Binding a DUF4404 family protein with an antibody Fv

A methionine, with its flexible, nonpolar side chain, lay on one helix of the site, near an acidic stretch of another helix and a polar loop. The target was a DUF4404 family protein from Actinomadura geliboluensis, or possibly one domain of it. No experiment supported the structures or outcomes described here; all were computed predictions.

Target: MVENFNFHGQTTFINRPVDTVIQDFQNTHSALAGQEHLAELLRLVLSSADLPDEDKEEAANVIQGVAVDLDRAEPDQAAAKTKLEMLRTGLAQAADIAGPASTILASILGALGA

Starting Fv: VH: QVQLQQSGADLVRPGASVKLSCTASGFTFTFGFMHWVKQRPEQGLEWIGRIDIFDGDTKYAPKFQDKATLTADTSSNTAYLQLSSLTSEDTAVYYCGRGSRIRSWGQGTTLTVSS VL: DIVMTQSQKLMSTSVGDRVSITCKASQIVSNRVAWYQQKPGQSPKPLIYLASNRNTGVPDRFTGSGSGTDFTLTINNVQSDDLADYFCLQLYSEPYTFGAGTKLELK

Predicted starting complex, target first:
Amino acid sequence: MVENFNFHGQTTFINRPVDTVIQDFQNTHSALAGQEHLAELLRLVLSSADLPDEDKEEAANVIQGVAVDLDRAEPDQAAAKTKLEMLRTGLAQAADIAGPASTILASILGALGA
Amino acid sequence: QVQLQQSGADLVRPGASVKLSCTASGFTFTFGFMHWVKQRPEQGLEWIGRIDIFDGDTKYAPKFQDKATLTADTSSNTAYLQLSSLTSEDTAVYYCGRGSRIRSWGQGTTLTVSS
Amino acid sequence: DIVMTQSQKLMSTSVGDRVSITCKASQIVSNRVAWYQQKPGQSPKPLIYLASNRNTGVPDRFTGSGSGTDFTLTINNVQSDDLADYFCLQLYSEPYTFGAGTKLELK
Repeated sequence: MVENFNFHGQTTFINRPVDTVIQDFQNTHSALAGQEHLAELLRLVLSSADLPDEDKEEAANVIQGVAVDLDRAEPDQAAAKTKLEMLRTGLAQAADIAGPASTILASILGALGA
Repeated sequence: QVQLQQSGADLVRPGASVKLSCTASGFTFTFGFMHWVKQRPEQGLEWIGRIDIFDGDTKYAPKFQDKATLTADTSSNTAYLQLSSLTSEDTAVYYCGRGSRIRSWGQGTTLTVSS
Repeated sequence: DIVMTQSQKLMSTSVGDRVSITCKASQIVSNRVAWYQQKPGQSPKPLIYLASNRNTGVPDRFTGSGSGTDFTLTINNVQSDDLADYFCLQLYSEPYTFGAGTKLELK
């Protein structure tokens, strides 16, 4: 069910300073192992010159969804992997971040046994 | 900026079906939802449903469950709204809208159902 | 379905005024409310998302406020270009639902 993307979106991503958004993300998921990789990916997305604002917002929502899936008492790795594959496909289109994003995503997917 | 280009105005007879299109540019078609909205002067704006571009999953407002069918073709960056068993109540302007906040809107397609 | 009520269908104003357009949800919708402006023959234009955040390019004389069930769009220093219909939308629970609209016109 894709409704979950909307529930953690009490905070906007686009009209806020990137450093503030990243700090809020890290505070929210401070106990999640590996959240620093998701935070790094979120920073790449929000700082991209090649992604339009709407694509940044959608990608950021997917990144937050991965964190929520993995930060559950019983982590939903299947849902997280699906979202990570969405990011891999979509972010390959953003030339300025495609390389670094691919590296981060491979690291996260590897840690999940993909 | 995302741009959504909708198909042109259509005039159809009652009982027919029609397929309206919405073509996206300026983003990858792999993220998020495409929404469809109906507007009539006296009824205002009504959310028809949305399709998840990634996996094709759909959700419809109950009123449109048996009226509307949403599909998408990622190779052409196009989403479709099919309306069946048309009646005069289906005469309206139909909009597509992109994203979780429905930030980007197409220009609208006027559908006229007339006997 | 969640009903979004805009109690004023028509508001008359003058250039330079401050107007407030209200929207009330039939149940709690958190901050998941958007506001749109629509002029005749045009598609809705996004103004506010998540109750209080302006979309890119929206003048700062437009402000949104509220959470839970009661939401307000405030237009300060109304310009002639602001004369339009204004709709709220809840994005909390499907089916998503719009208010019936408030038309802003000159007195």

Numbering ran sequentially along each chain, and binder residues are marked VH or VL. Initially, the VH loops faced the target's helices, while VL met the loop near the target's N terminus.

With VH R101→I in place, the target was predicted to be engaged worse than by the starting design. This CDR-H3 arginine had rested against target E57, and the variant could not be placed reliably. A positive charge probably suited that glutamate better than a branched hydrocarbon did.

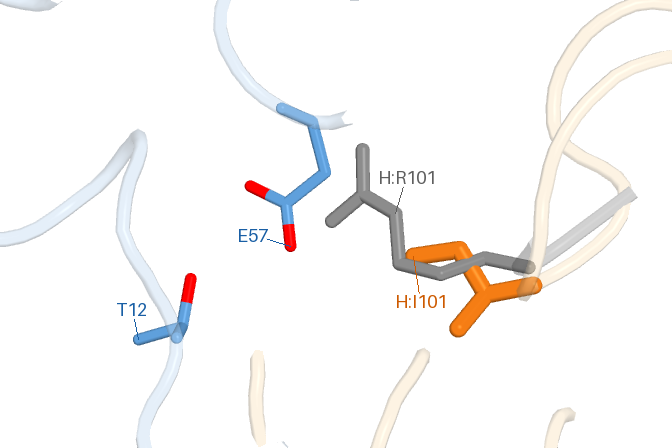
VH R101→I overlaid on the earlier pose near target T12 and E57, with the old side chain gray, the new one orange and target residues blue. Each close-up shows one of several predicted models, with close polar atoms joined by dashes; the text goes by what most predictions agree on, which may be fewer bonds.

VH F27→H, set against the starting design, gave weaker predicted binding. The CDR-H1 phenylalanine had packed against target D55, whereas the histidine variant had no dependable pose. The smaller, more polar ring may have supported the loop less well.

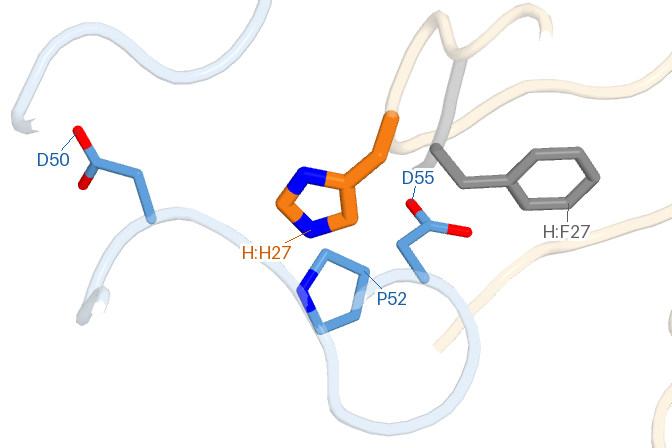
VH F27→H with target D50, P52 and D55.

The binder carrying VH R98→N underperformed the starting design in predicted binding. The CDR-H3 arginine had only grazed target E54 and E58, yet its replacement left the pose uncertain. Charges attract over a distance, so even a loosely placed arginine may have helped.

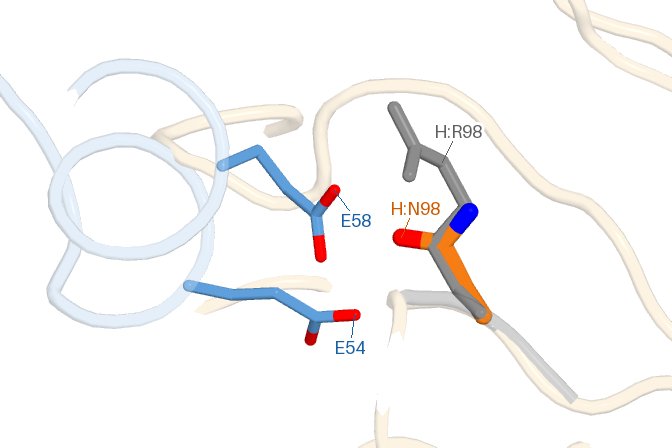
VH R98→N overlaid on the earlier pose near target E54 and E58.

Upon VH F54→Y, the complex was predicted to form more readily, and this variant became the best design so far. Both rings packed on target M86 from CDR-H2. VH F31 gained target V62, while VL N53 lost target T12 and VL R54 lost its backbone hydrogen bond to target N15. Tyrosine preserved an aromatic face for the methionine, but no contact explained the benefit of its hydroxyl.

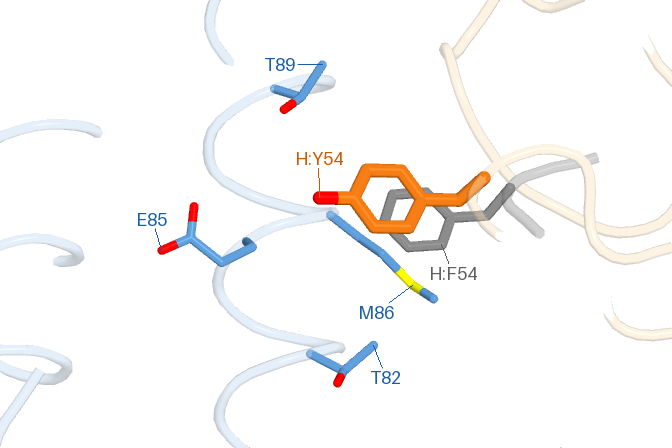
VH F54→Y with target T82, E85, M86 and T89.

According to the prediction, the VH F31→I variant bound worse than the best design so far. The CDR-H1 ring had covered target V62 and M86, and no trustworthy pose emerged without it. Within this version of the loop, isoleucine perhaps reached too little of that nonpolar patch.

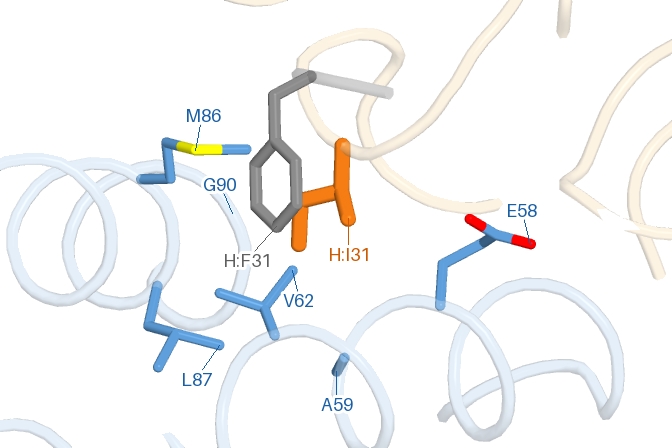
VH F31→I with target E58, A59, V62, M86, L87 and G90.

With VH T30→S + VH G99→S + VL Y49→R, predicted engagement was far worse than for the best design so far. VH T30 had packed on target T89, VH G99 had brushed target E54 and E58, and framework VL Y49 had packed and hydrogen-bonded with target T12. The new pose was unresolved. A lost methyl, a stiffer CDR-H3 or a lost ring could each have contributed.

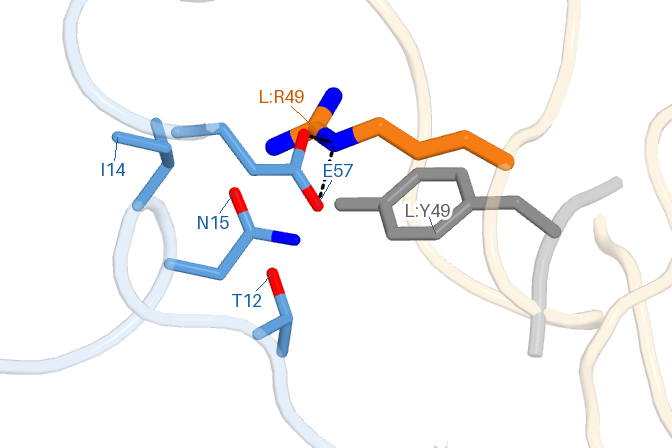
VL Y49→R with target T12, I14, N15 and E57.

VH F27→Y + VH D52→E, compared with the best design so far, was predicted to bind about equally and was not kept. VH F27 had contacted target L51, P52, D55 and Q93; tyrosine merely skimmed target D55. In CDR-H2, the longer VH E52 packed on target M86, which aspartate had scarcely reached. As the pose shifted, VH T28 gained hydrogen bonds to target D55, but VH T30, VH F31 and VL Y49 lost contacts. Gains and losses apparently balanced.

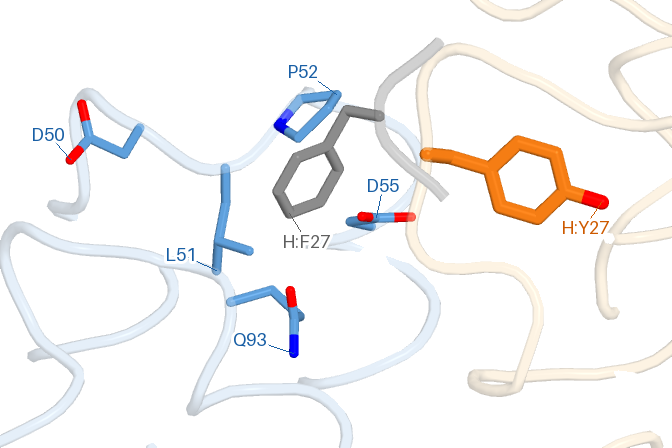
VH F27→Y with target D50, L51, P52, D55 and Q93.

The binder carrying VH F29→S + VH S104→I fell far below the best design so far in predicted binding, and its placement was unclear. VH F29 had nestled against target D55, A59, G90 and L91, while VH S104 had hydrogen-bonded to target E54. Removing either the bulky ring or the hydroxyl could have been costly.

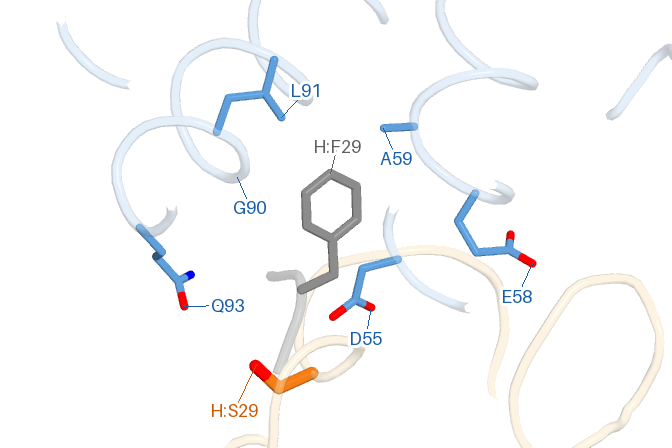
VH F29→S overlaid on the earlier pose near target D55, E58, A59, G90, L91 and Q93.

Upon VH F33→Y, the modelled complex formed less readily than with the best design so far. The CDR-H1 phenylalanine had touched target N4, and the variant lacked a credible pose. The added hydroxyl may have crowded its surroundings, though the contacts did not establish this.

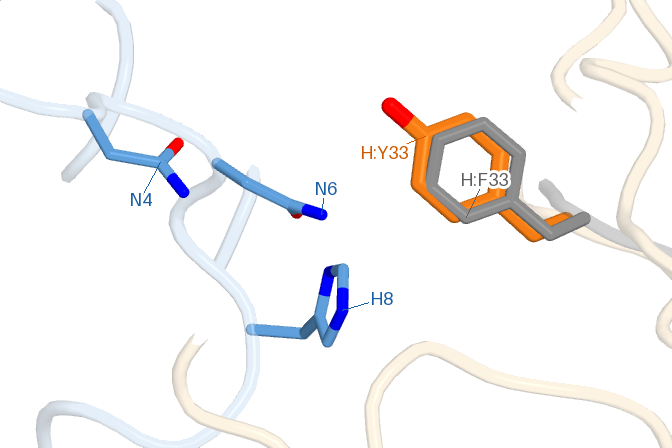
VH F33→Y with target N4, N6 and H8.

The VH T28→I variant was predicted to bind better and became the best design so far. Threonine had barely reached target Q93. Isoleucine packed on target D55, G90 and Q93, and its backbone hydrogen-bonded to that aspartate. VH F31 gained target D55 and L91 but left V62, while VH T30 and VL Y49 lost contacts. A larger nonpolar side chain plausibly filled the space beside the target's glycine.

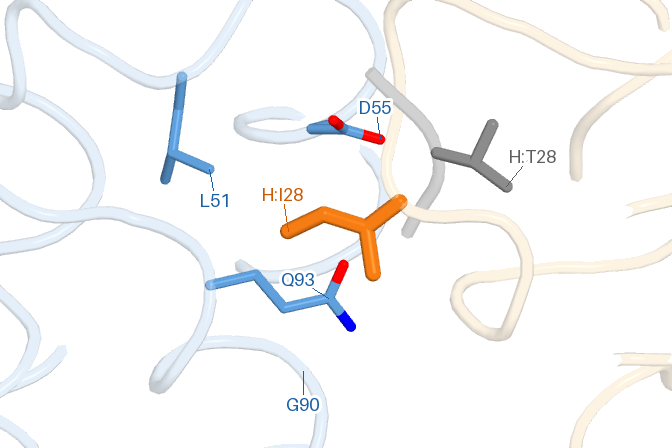
VH T28→I with target L51, D55, G90 and Q93.

With VH F27→Y + VH T30→V + VH F31→I, predicted engagement improved, giving a new best design so far. Position 27 remained marginal. VH V30 packed on target T89, whereas threonine had only brushed target M86. VH I31 kept target A59, M86 and G90 and added E58, giving up D55, L87 and L91. VL N31 and VL Y49 gained hydrogen bonds to the target's loop. Since VH F31→I alone had fared worse, its value probably depended on its neighbours, now including VH I28.

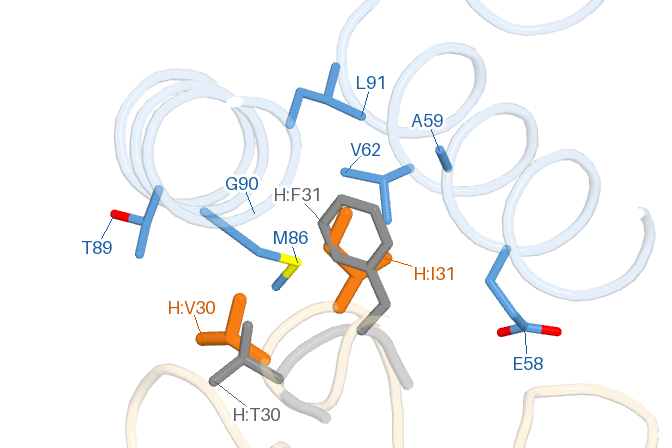
VH F31→I + VH T30→V with target E58, A59, V62, M86, T89, G90 and L91.

VH I28→V + VL N31→Y + VL Y92→L, against the best design so far, came out weaker in the prediction. Valine retained the isoleucine's contacts, and neither residue at VL 92 held the target steadily. In CDR-L1, tyrosine lost the asparagine's hydrogen bond to the target Q10 backbone, and VL Y49 lost its bond to target T12. The weaker hold on that loop was a possible cause.

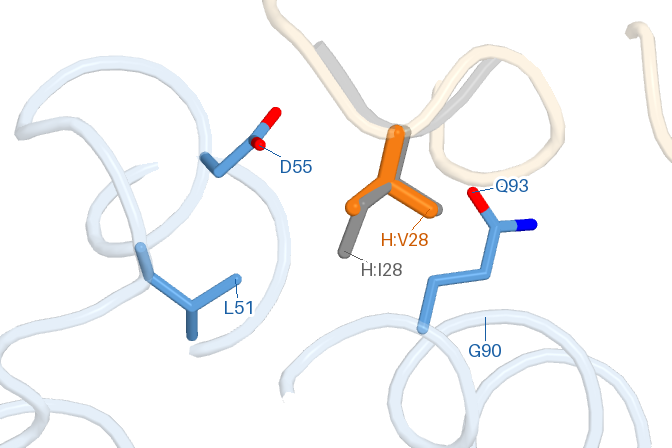
VH I28→V with target L51, D55, G90 and Q93.

The binder carrying VH G32→N + VH R98→S was predicted to underperform the best design so far. Asparagine hydrogen-bonded to target D55 and packed on target E58, where glycine had made little contact. Serine, however, offered only a hydrogen bond to target E54 in place of arginine's salt bridges to target E54 and D55. The pose moved, and VL lost hydrogen bonds. As with VH R98→N, neutral groups seemed poor substitutes for the charge.

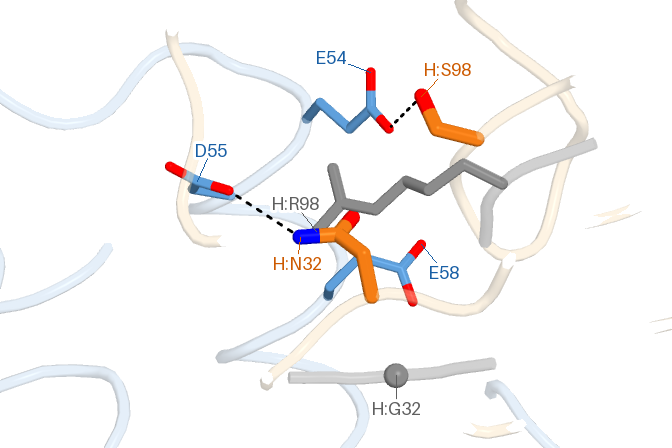
VH R98→S + VH G32→N with target E54, D55 and E58.

Upon VH Y54→L + VH D55→S + VL N53→G, the complex was expected to form far less readily than with the best design so far. Tyrosine had spanned target T82, E85 and M86; leucine met M86 and T89. VH 55 stayed barely within reach of target T82. In CDR-L2, glycine gave up packing on target T12, and VL Y49 lost its bond there. Both ends of the interface changed, so no single edit could be blamed.

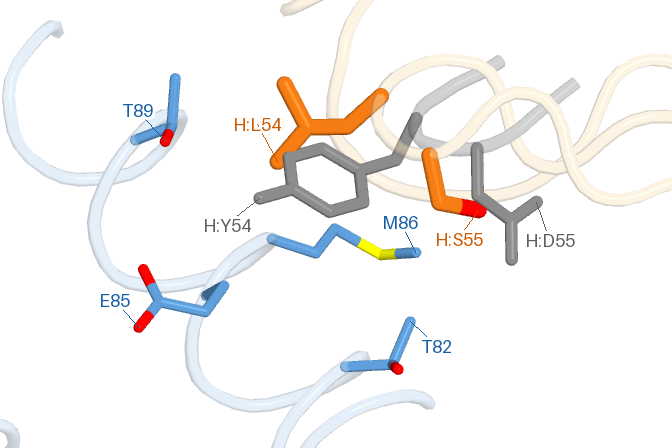
VH Y54→L + VH D55→S with target T82, E85, M86 and T89.

According to the prediction, VH F33→Q + VL S30→N bound better, and it became the best design so far. VH F33 had by then no steady contact, and glutamine just reached target E58. VL 30 lost its faint contact with target H8 and G9. The pose shifted, bringing VH V30 onto target M86, VH I31 onto target L87 and VH Y54 onto target V62, while VH I31 left target E58 and G90. The benefit probably came indirectly, through this nonpolar packing.

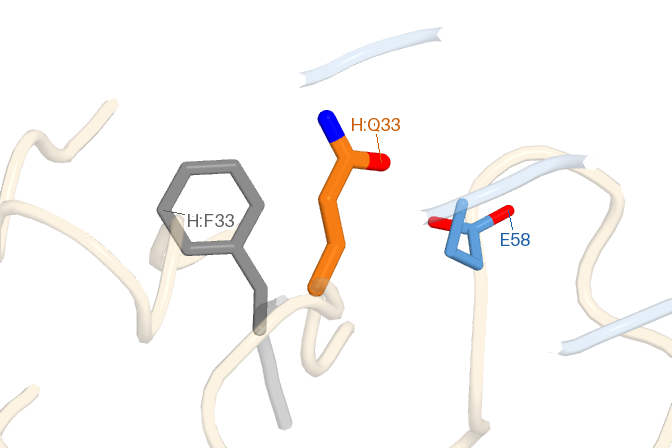
VH F33→Q with target E58.

With VH R50→K, predicted engagement matched the best design so far, which was retained. The CDR-H2 arginine had grazed target H8, and lysine made no stable contact. Hydrogen bonds from VH S100, VH R101 and VL Y92 disappeared without an evident penalty. This peripheral position seemed to tolerate either basic residue.

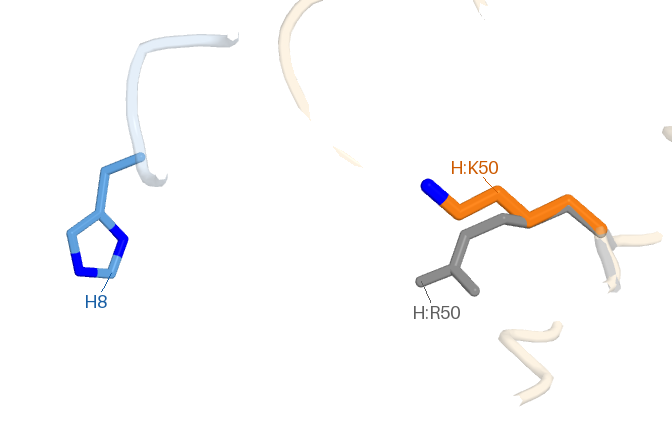
VH R50→K with target H8.

The overall best design carried VH F27→Y + VH T28→I + VH T30→V + VH F31→I + VH F33→Q + VH F54→Y + VL S30→N. It was predicted to bind far better than the start, with a confidently modelled interface.

Final Fv: VH: QVQLQQSGADLVRPGASVKLSCTASGYIFVIGQMHWVKQRPEQGLEWIGRIDIYDGDTKYAPKFQDKATLTADTSSNTAYLQLSSLTSEDTAVYYCGRGSRIRSWGQGTTLTVSS VL: DIVMTQSQKLMSTSVGDRVSITCKASQIVNNRVAWYQQKPGQSPKPLIYLASNRNTGVPDRFTGSGSGTDFTLTINNVQSDDLADYFCLQLYSEPYTFGAGTKLELK

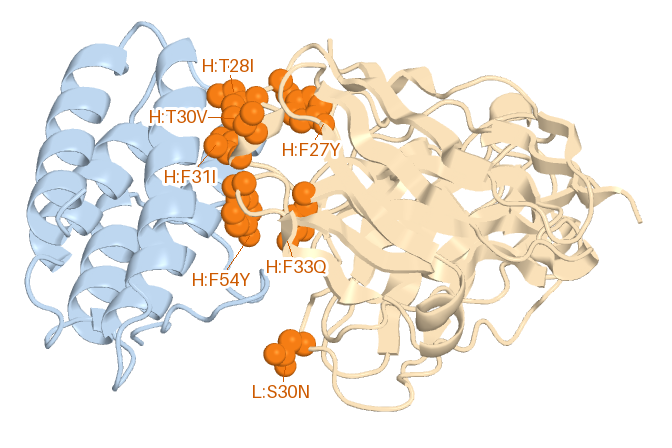
The final complex, with the target pale blue, the binder pale orange and side chains that differ from the start as orange spheres.

The predictions favored nonpolar cover for the helical patch around target M86: tyrosine at VH 54, isoleucine at VH 28 beside target G90, and, in that setting, valine and isoleucine at VH 30 and 31. The acidic helix was best met by arginines, with VH R98 pairing with target E54 and D55 and VH R101 with target E57. VH S100 added hydrogen bonds to target E58 and N61, and VH D55 paired with target K83. Along the target's loop, VL R32 and VL Y92 held Q10, VL Y49 and VL L50 packed on I14, and VL N53 bonded to N15. The predictions disfavored neutralizing VH R98 or R101, histidine at VH 27, tyrosine at VH 33, and isoleucine at VH 31 without accompanying loop edits. Removing the rings at VH 29, VH 54 or VL 49 also looked best avoided, although each was tested only alongside other edits.